Interviewer: A tryptophan sits just ahead of the paired cysteines in our target, a thioredoxin domain-containing protein from Xanthomonadaceae.

The target sequence is: MRGRWLAVIATAAAAGVLAGQWAGGHFAAPPSPDLAGMAPGGAVEGQRLPDDMTLSLRDGRPLRLAELRGRPLLINVWASWCAPCIEEMPELAAFSAEQGETGVRVIGLALDTPEAVEAFLARVPVPYPIAIEPPGPADSSVALGNARGLLPYTVLIDADGRLHKRKLGPFAPGEIAGWAHRAN

The starting binder is this nanobody: EVQLVESGGGVVQPGGSLRLSCAASGFILIIEAMYWYRQAAGIERELIASINRSGDTYYVDSVKGRFTISRDNSENTMYLQMNSLRAEDTGLYYCTAMIEIELGDPIAFQRYWGQGTLVTVSS

Predicted structure:
Amino acid sequence: MRGRWLAVIATAAAAGVLAGQWAGGHFAAPPSPDLAGMAPGGAVEGQRLPDDMTLSLRDGRPLRLAELRGRPLLINVWASWCAPCIEEMPELAAFSAEQGETGVRVIGLALDTPEAVEAFLARVPVPYPIAIEPPGPADSSVALGNARGLLPYTVLIDADGRLHKRKLGPFAPGEIAGWAHRAN
Amino acid sequence: EVQLVESGGGVVQPGGSLRLSCAASGFILIIEAMYWYRQAAGIERELIASINRSGDTYYVDSVKGRFTISRDNSENTMYLQMNSLRAEDTGLYYCTAMIEIELGDPIAFQRYWGQGTLVTVSS
């Protein structure tokens, strides 16, 4: 984690005694990774995602991830300005379409504005649900283990709701199906 | 190492103006998108404005018409001109940027955060 943050100002470093008593840091932590209630950097492989973790779909409906258990879940984190994110979306769409009712469920998480996402999807529709969220130090992708805030970023969550594996950066052409079905 | 440093915060009366800057330094490839966030006491950080490399901008409704984001790609610096400031604009203002990195062969983007600069609007 590189959570060096501003409060590095004096973090009251010493004075962060209380709270962040140990918070001192990265070594001394940054105030930031102060994602209270969650390990810095969010979930780690093998860890079950929080039962109440919820994404907001394009139409504003909440999508509670725990309700999707029973099938593997692939969440692709992207943004409409992110060229490598966009370049892999056709293969994600094809993969999603091939999964049927029992295969891997695909969801996109756009860290972007609703206006930009809607404009993009009007030109380049995909067959899987898209959630939208402003990017931030504690956005849902961070809870999914994206502490560095990478884009693109993809996680595979197993049927029990545990983070199975992560892909940092874009998939190589043809990589998605193999990656999504490999044990490791 | 890449660093983002904000400046320009301070104390100002209602109706006043401030200009914030965010300068990126270190080994910089491409800065694709830059953002200003604001954190008021007791409230989660909120995105208030963004600008991409092409110059496309976004503003939340509460600042439209009062704030202007801009960037100087040759200096790797972003600015936020804040006019007609109100008490509710008080808060810690952070910049963040999505900067290109190399992950072996593939290109990706990583988010970097600044330390924040305090803006206080009070009579």

How does it meet that tryptophan?

Designer: It gathers side chains from its CDR1 and CDR3 loops around target W81, while framework residues lie against target P135 and P137. Numbering is sequential along each chain, with no antibody scheme. Every structure here, and every gain, loss or tie, is estimated by computation rather than measured.

Interviewer: The first trial is R111->Q, in the binder's CDR3. What happens?

Designer: The calculation disfavors it. Both residues rest against target P135 and G149. Glutamine adds a hydrogen bond to target G136, but the pose shifts and the backbone hydrogen bond with target R148 disappears. That backbone pairing may be worth more than its replacement.

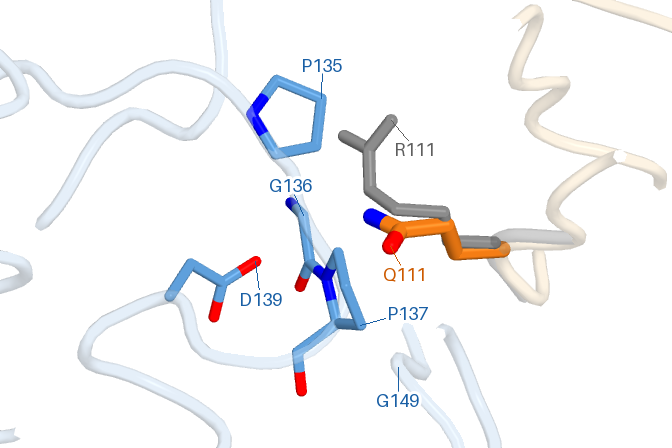
R111->Q near target P135, G136 and G149, with the old side chain gray, the new one orange and target residues blue. Throughout, dashed lines are the polar contacts of just the one model drawn; the text counts only contacts that most of the models share.

Interviewer: And Y58->Q, in CDR2?

Designer: The predicted effect is about neutral, so the parent sequence, our best so far, stays. Glutamine touches target T113 as tyrosine does, suggesting that this contact needs no ring.

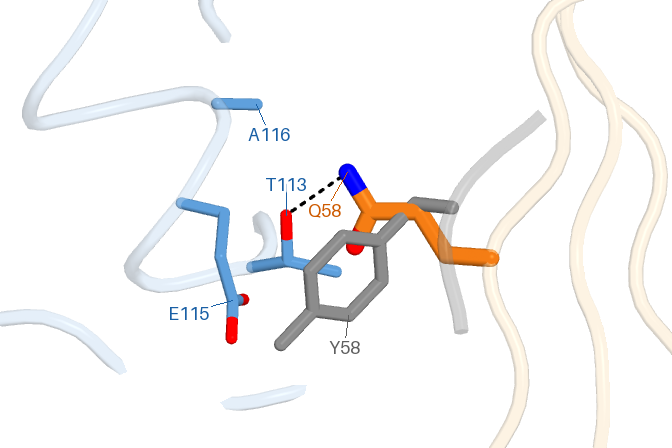
Y58->Q with target T113, E115 and A116.

Interviewer: What about Q110->R, in CDR3?

Designer: It is strongly disfavored. Glutamine hydrogen-bonds to target R148 and lies against both it and L150. The variant has no reliable modelled pose, so I can only infer that a longer, positive side chain is unwelcome beside the target's own arginine.

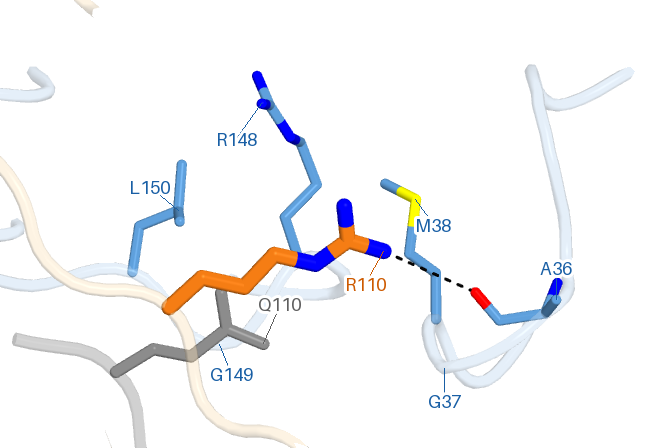
Q110->R with target R148, G149 and L150.

Interviewer: How does I28->T, in CDR1, fare?

Designer: The predicted effect is positive, and T28 enters the parent sequence. The pose moves, but neither isoleucine nor the smaller, more polar threonine touches the target consistently, so the contacts don't explain the gain.

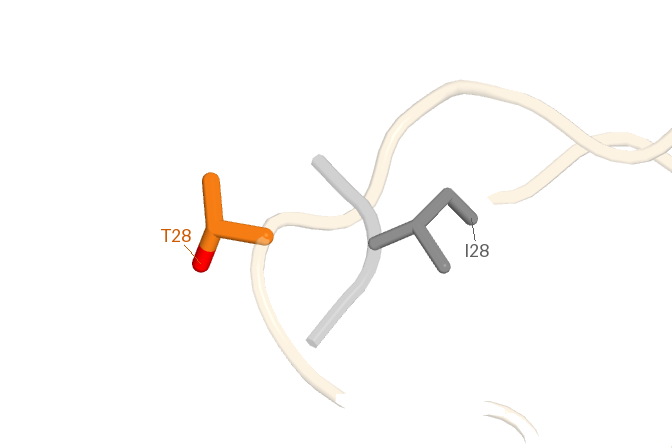
I28->T, with no target residue near enough to draw.

Interviewer: What does N52->T do in CDR2?

Designer: It is favored by the calculation and carried forward. Asparagine has no stable contact, whereas threonine settles against target W81. Its methyl group plausibly gives the indole ring a small nonpolar surface that the amide lacks. Binder W113 loses contact with target G136, apparently an affordable cost.

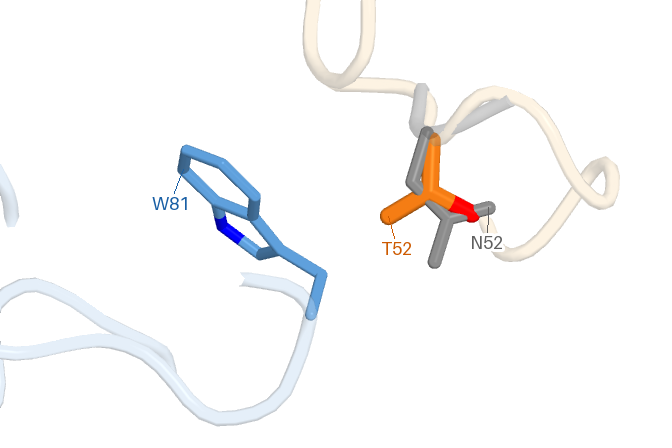
N52->T beside target W81.

Interviewer: Next is Y35->A, in CDR1.

Designer: That has a large negative predicted effect. Tyrosine lies against target P135, while alanine holds no lasting contact. As the pose shifts, binder R111 also loses its salt bridge to target D139 and its backbone bond with R148. Aromatic rings pack well against proline, and this one may steady the neighboring contacts too.

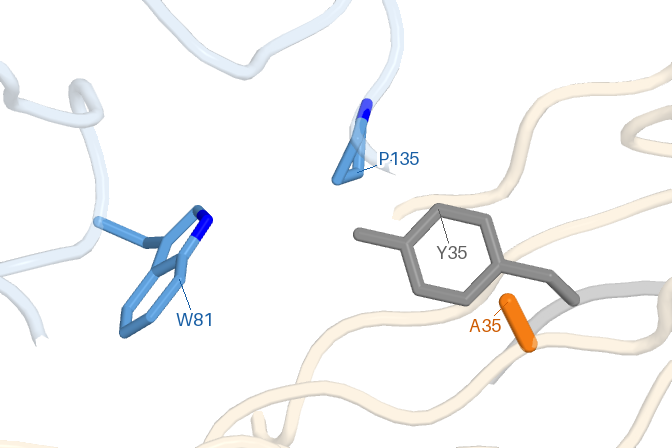
Y35->A with target W81 and P135.

Interviewer: And A108->I, in CDR3?

Designer: The calculation is essentially indifferent, so alanine stays. It only grazes the target, whereas isoleucine packs against target L150 and G169, and binder I107 reaches target P84. However, binder L103 leaves target L168, so the gains and the loss may cancel.

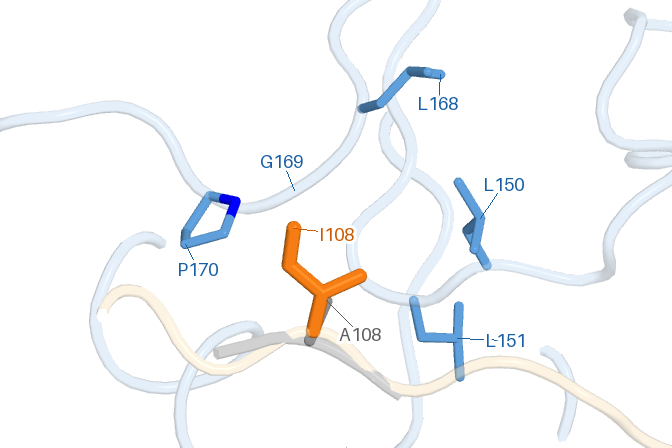
A108->I with target L150, L151, L168, G169 and P170.

Interviewer: What comes of L103->S, in the same loop?

Designer: Its predicted effect is negative. Leucine makes a hydrophobic contact with L168, on a target strand. Short, polar serine finds no steady partner, which probably accounts for the decline.

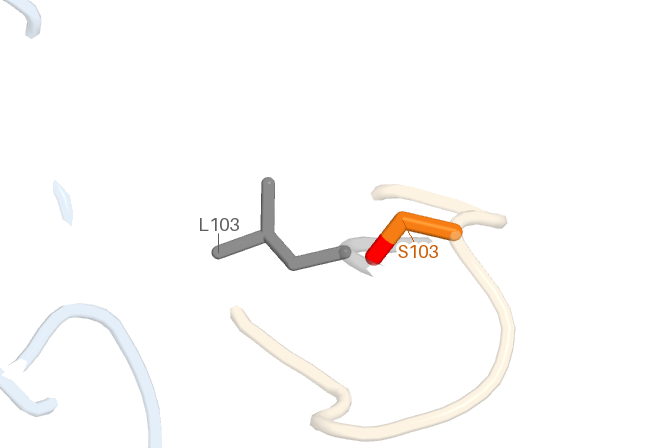
L103->S, with no target residue within drawing range.

Interviewer: And L103->K?

Designer: The calculation disfavors it heavily. Lysine also gives up target L168, so length alone cannot replace leucine. A charged tip probably suits that nonpolar spot poorly, and binder Y37 loses contact with target G136 as well. The parent sequence keeps L103.

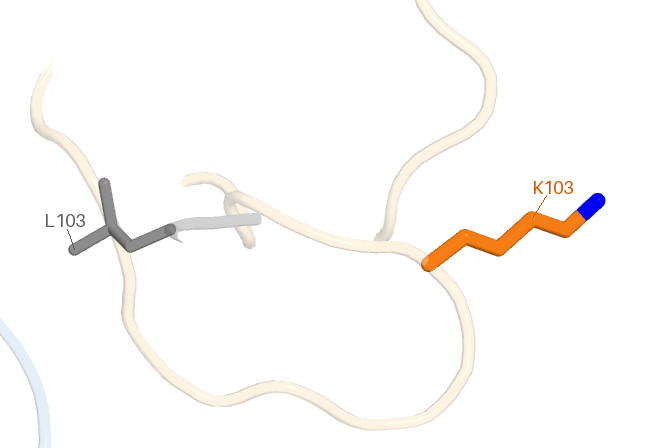
L103->K, with no target residue close enough to show.

Interviewer: How about M98->Y, also in CDR3?

Designer: It comes out roughly neutral, and methionine is retained. Both side chains lie against target W81 and L151, and tyrosine adds P135. Binder L47 gains target F27 and P134, while binder Y37 loses target G136. There seems to be room for a ring, but the added contacts bring no clear predicted benefit.

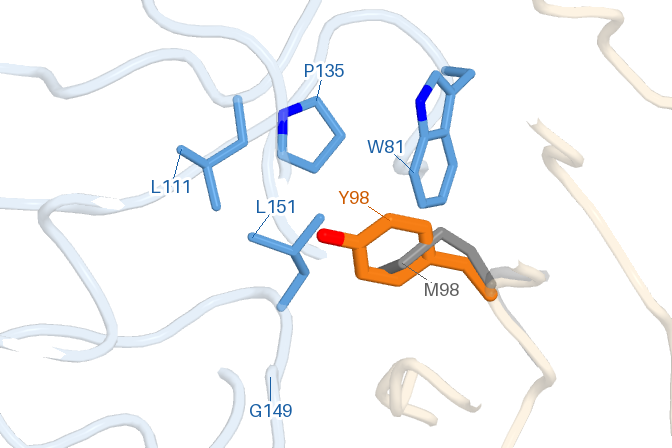
M98->Y with target W81, P135 and L151.

Interviewer: Back in CDR1, what about E32->G?

Designer: This mutation is favored, and G32 joins T28 and T52 in the parent sequence. Glutamate presses on target W81, whereas glycine hardly brushes it, and in the adjusted pose binder R111 gains a hydrogen bond to the backbone of target G136. Removing a charged side chain may relieve crowding beside the indole, or glycine's flexibility may let the loop settle.

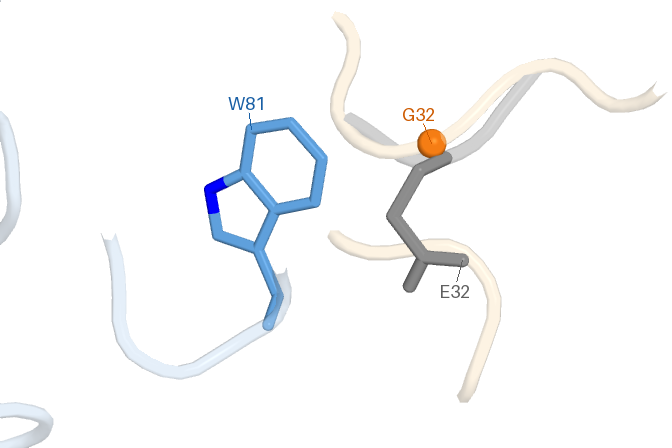
E32->G beside target W81.

Interviewer: What does the Y58->G trial show?

Designer: Little predicted change, so tyrosine remains. Glycine gives up target T113 and only skims G25 and F27, while binder L47 picks up target P135. As with glutamine, the ring looks dispensable.

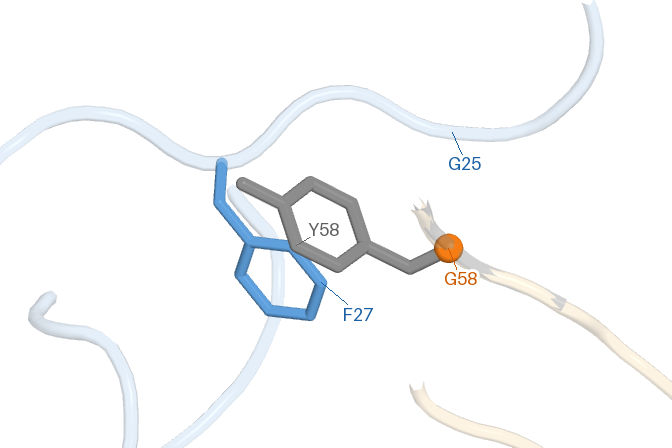
Y58->G with target G25 and F27.

Interviewer: And A33->F, in CDR1?

Designer: The predicted effect is sharply negative. Alanine's methyl group sits directly against target W81. With phenylalanine, the binder cannot be placed with confidence, so its contacts are unknown. A likely reading is that the space fits a methyl but not a ring.

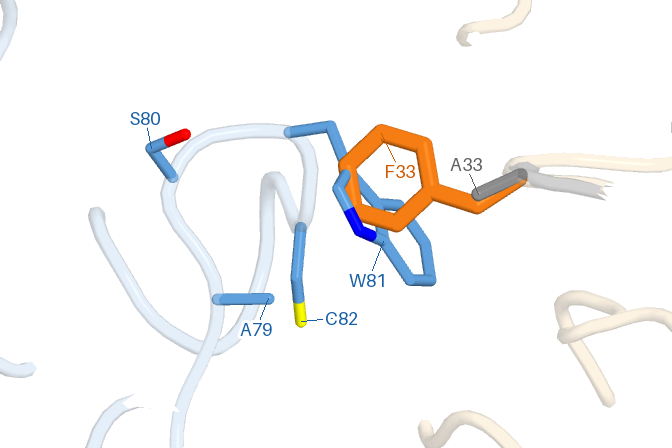
A33->F with target A79, S80, W81 and C82.

Interviewer: How does G32->V compare with the parent sequence?

Designer: It is disfavored by a wide margin, and glycine stays. Valine restores the packing against target W81 that glycine nearly lacks. Since both glutamate and valine make that contact and both trail glycine, charge can hardly be the whole explanation. Bulk or reduced backbone freedom would fit both results.

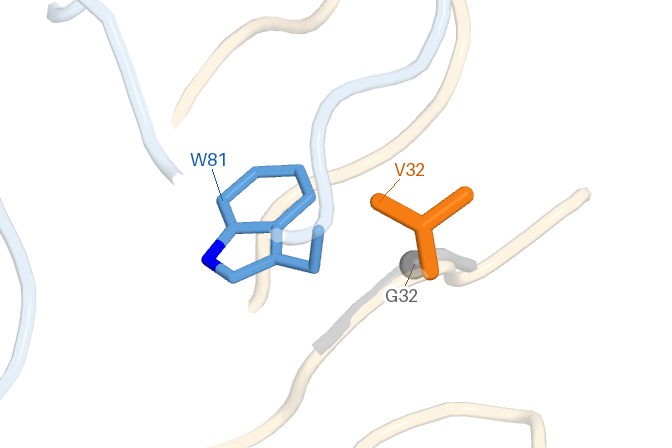
G32->V beside target W81.

Interviewer: What about Y35->V?

Designer: The calculation strongly disfavors it. In this parent sequence, tyrosine hydrogen-bonds to target W81 and rests on P135. Valine does neither, and binder R111 loses its bond to target G136. Taken with alanine, this suggests that a small nonpolar group cannot replace tyrosine, though neither trial separates the ring's role from the hydroxyl's.

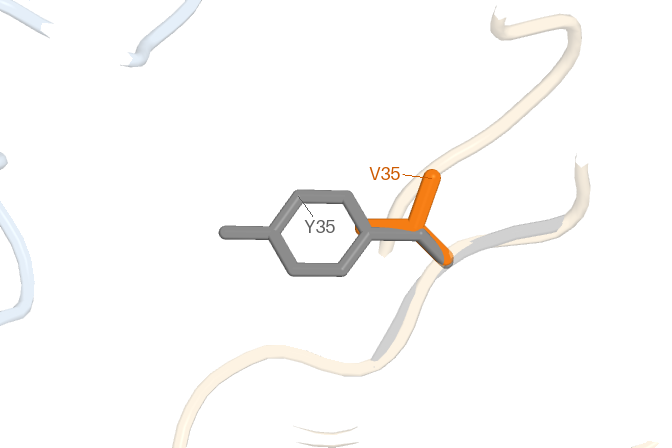
Y35->V, with no target residue near enough to appear.

Interviewer: And Y58->F?

Designer: The predicted effect is close to neutral, leaving the parent sequence unchanged. Phenylalanine keeps the contact with target T113 and adds F27. Neither the missing hydroxyl nor the new aromatic neighbor seems to matter much.

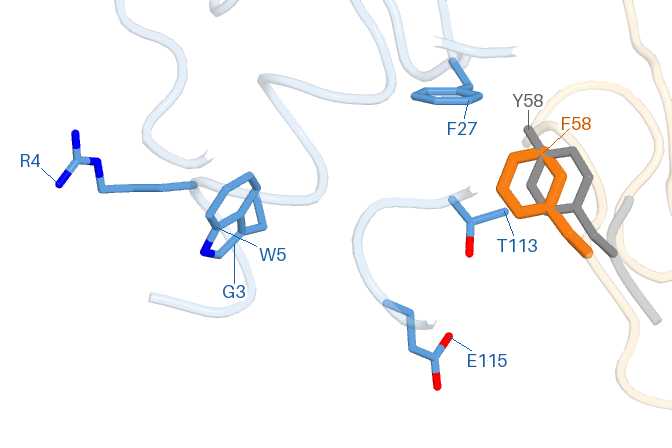
Y58->F with target F27, T113 and E115.

Interviewer: Which variant ranks highest overall?

Designer: The one carrying I28->T, E32->G and N52->T. The calculation strongly favors it over the start, and its interface is predicted with confidence.

Its sequence is: EVQLVESGGGVVQPGGSLRLSCAASGFTLIIGAMYWYRQAAGIERELIASITRSGDTYYVDSVKGRFTISRDNSENTMYLQMNSLRAEDTGLYYCTAMIEIELGDPIAFQRYWGQGTLVTVSS

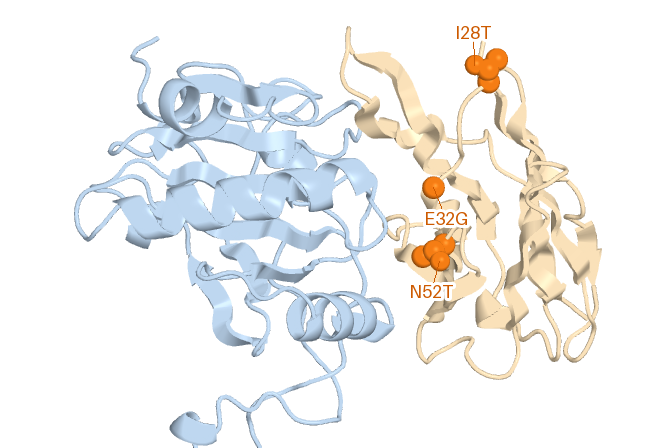
The whole final complex, with the target pale blue, the binder pale orange and the side chains that differ from the start as orange spheres.

Interviewer: So what does this target want from a binder?

Designer: The predictions favor surrounding target W81 without crowding it. On the binder, that means glycine at 32, alanine at 33 and threonine at 52, with larger side chains at Y35, M98 and F109. Y35 spans target W81 and P135, and position 98 accepts methionine or tyrosine. F109 also pairs its backbone with target L151, though no trial tests it.

Beyond the tryptophan, they favor hydrophobic L103 against target L168, neutral, hydrogen-bonding Q110 beside target R148, and R111, which pairs with the backbone of target R148 and G149 and forms a salt bridge to D139. Binder Y37, R45 and W113 cover the target stretch from P135 to P137, and are likewise untested. Binder position 58 tolerates every replacement tried, and threonine is preferred at 28 for reasons the contacts don't reveal.

The calculation argues against bulk at binder positions 32 and 33, small replacements for Y35, polar or charged ones for L103, arginine at 110 and glutamine at 111.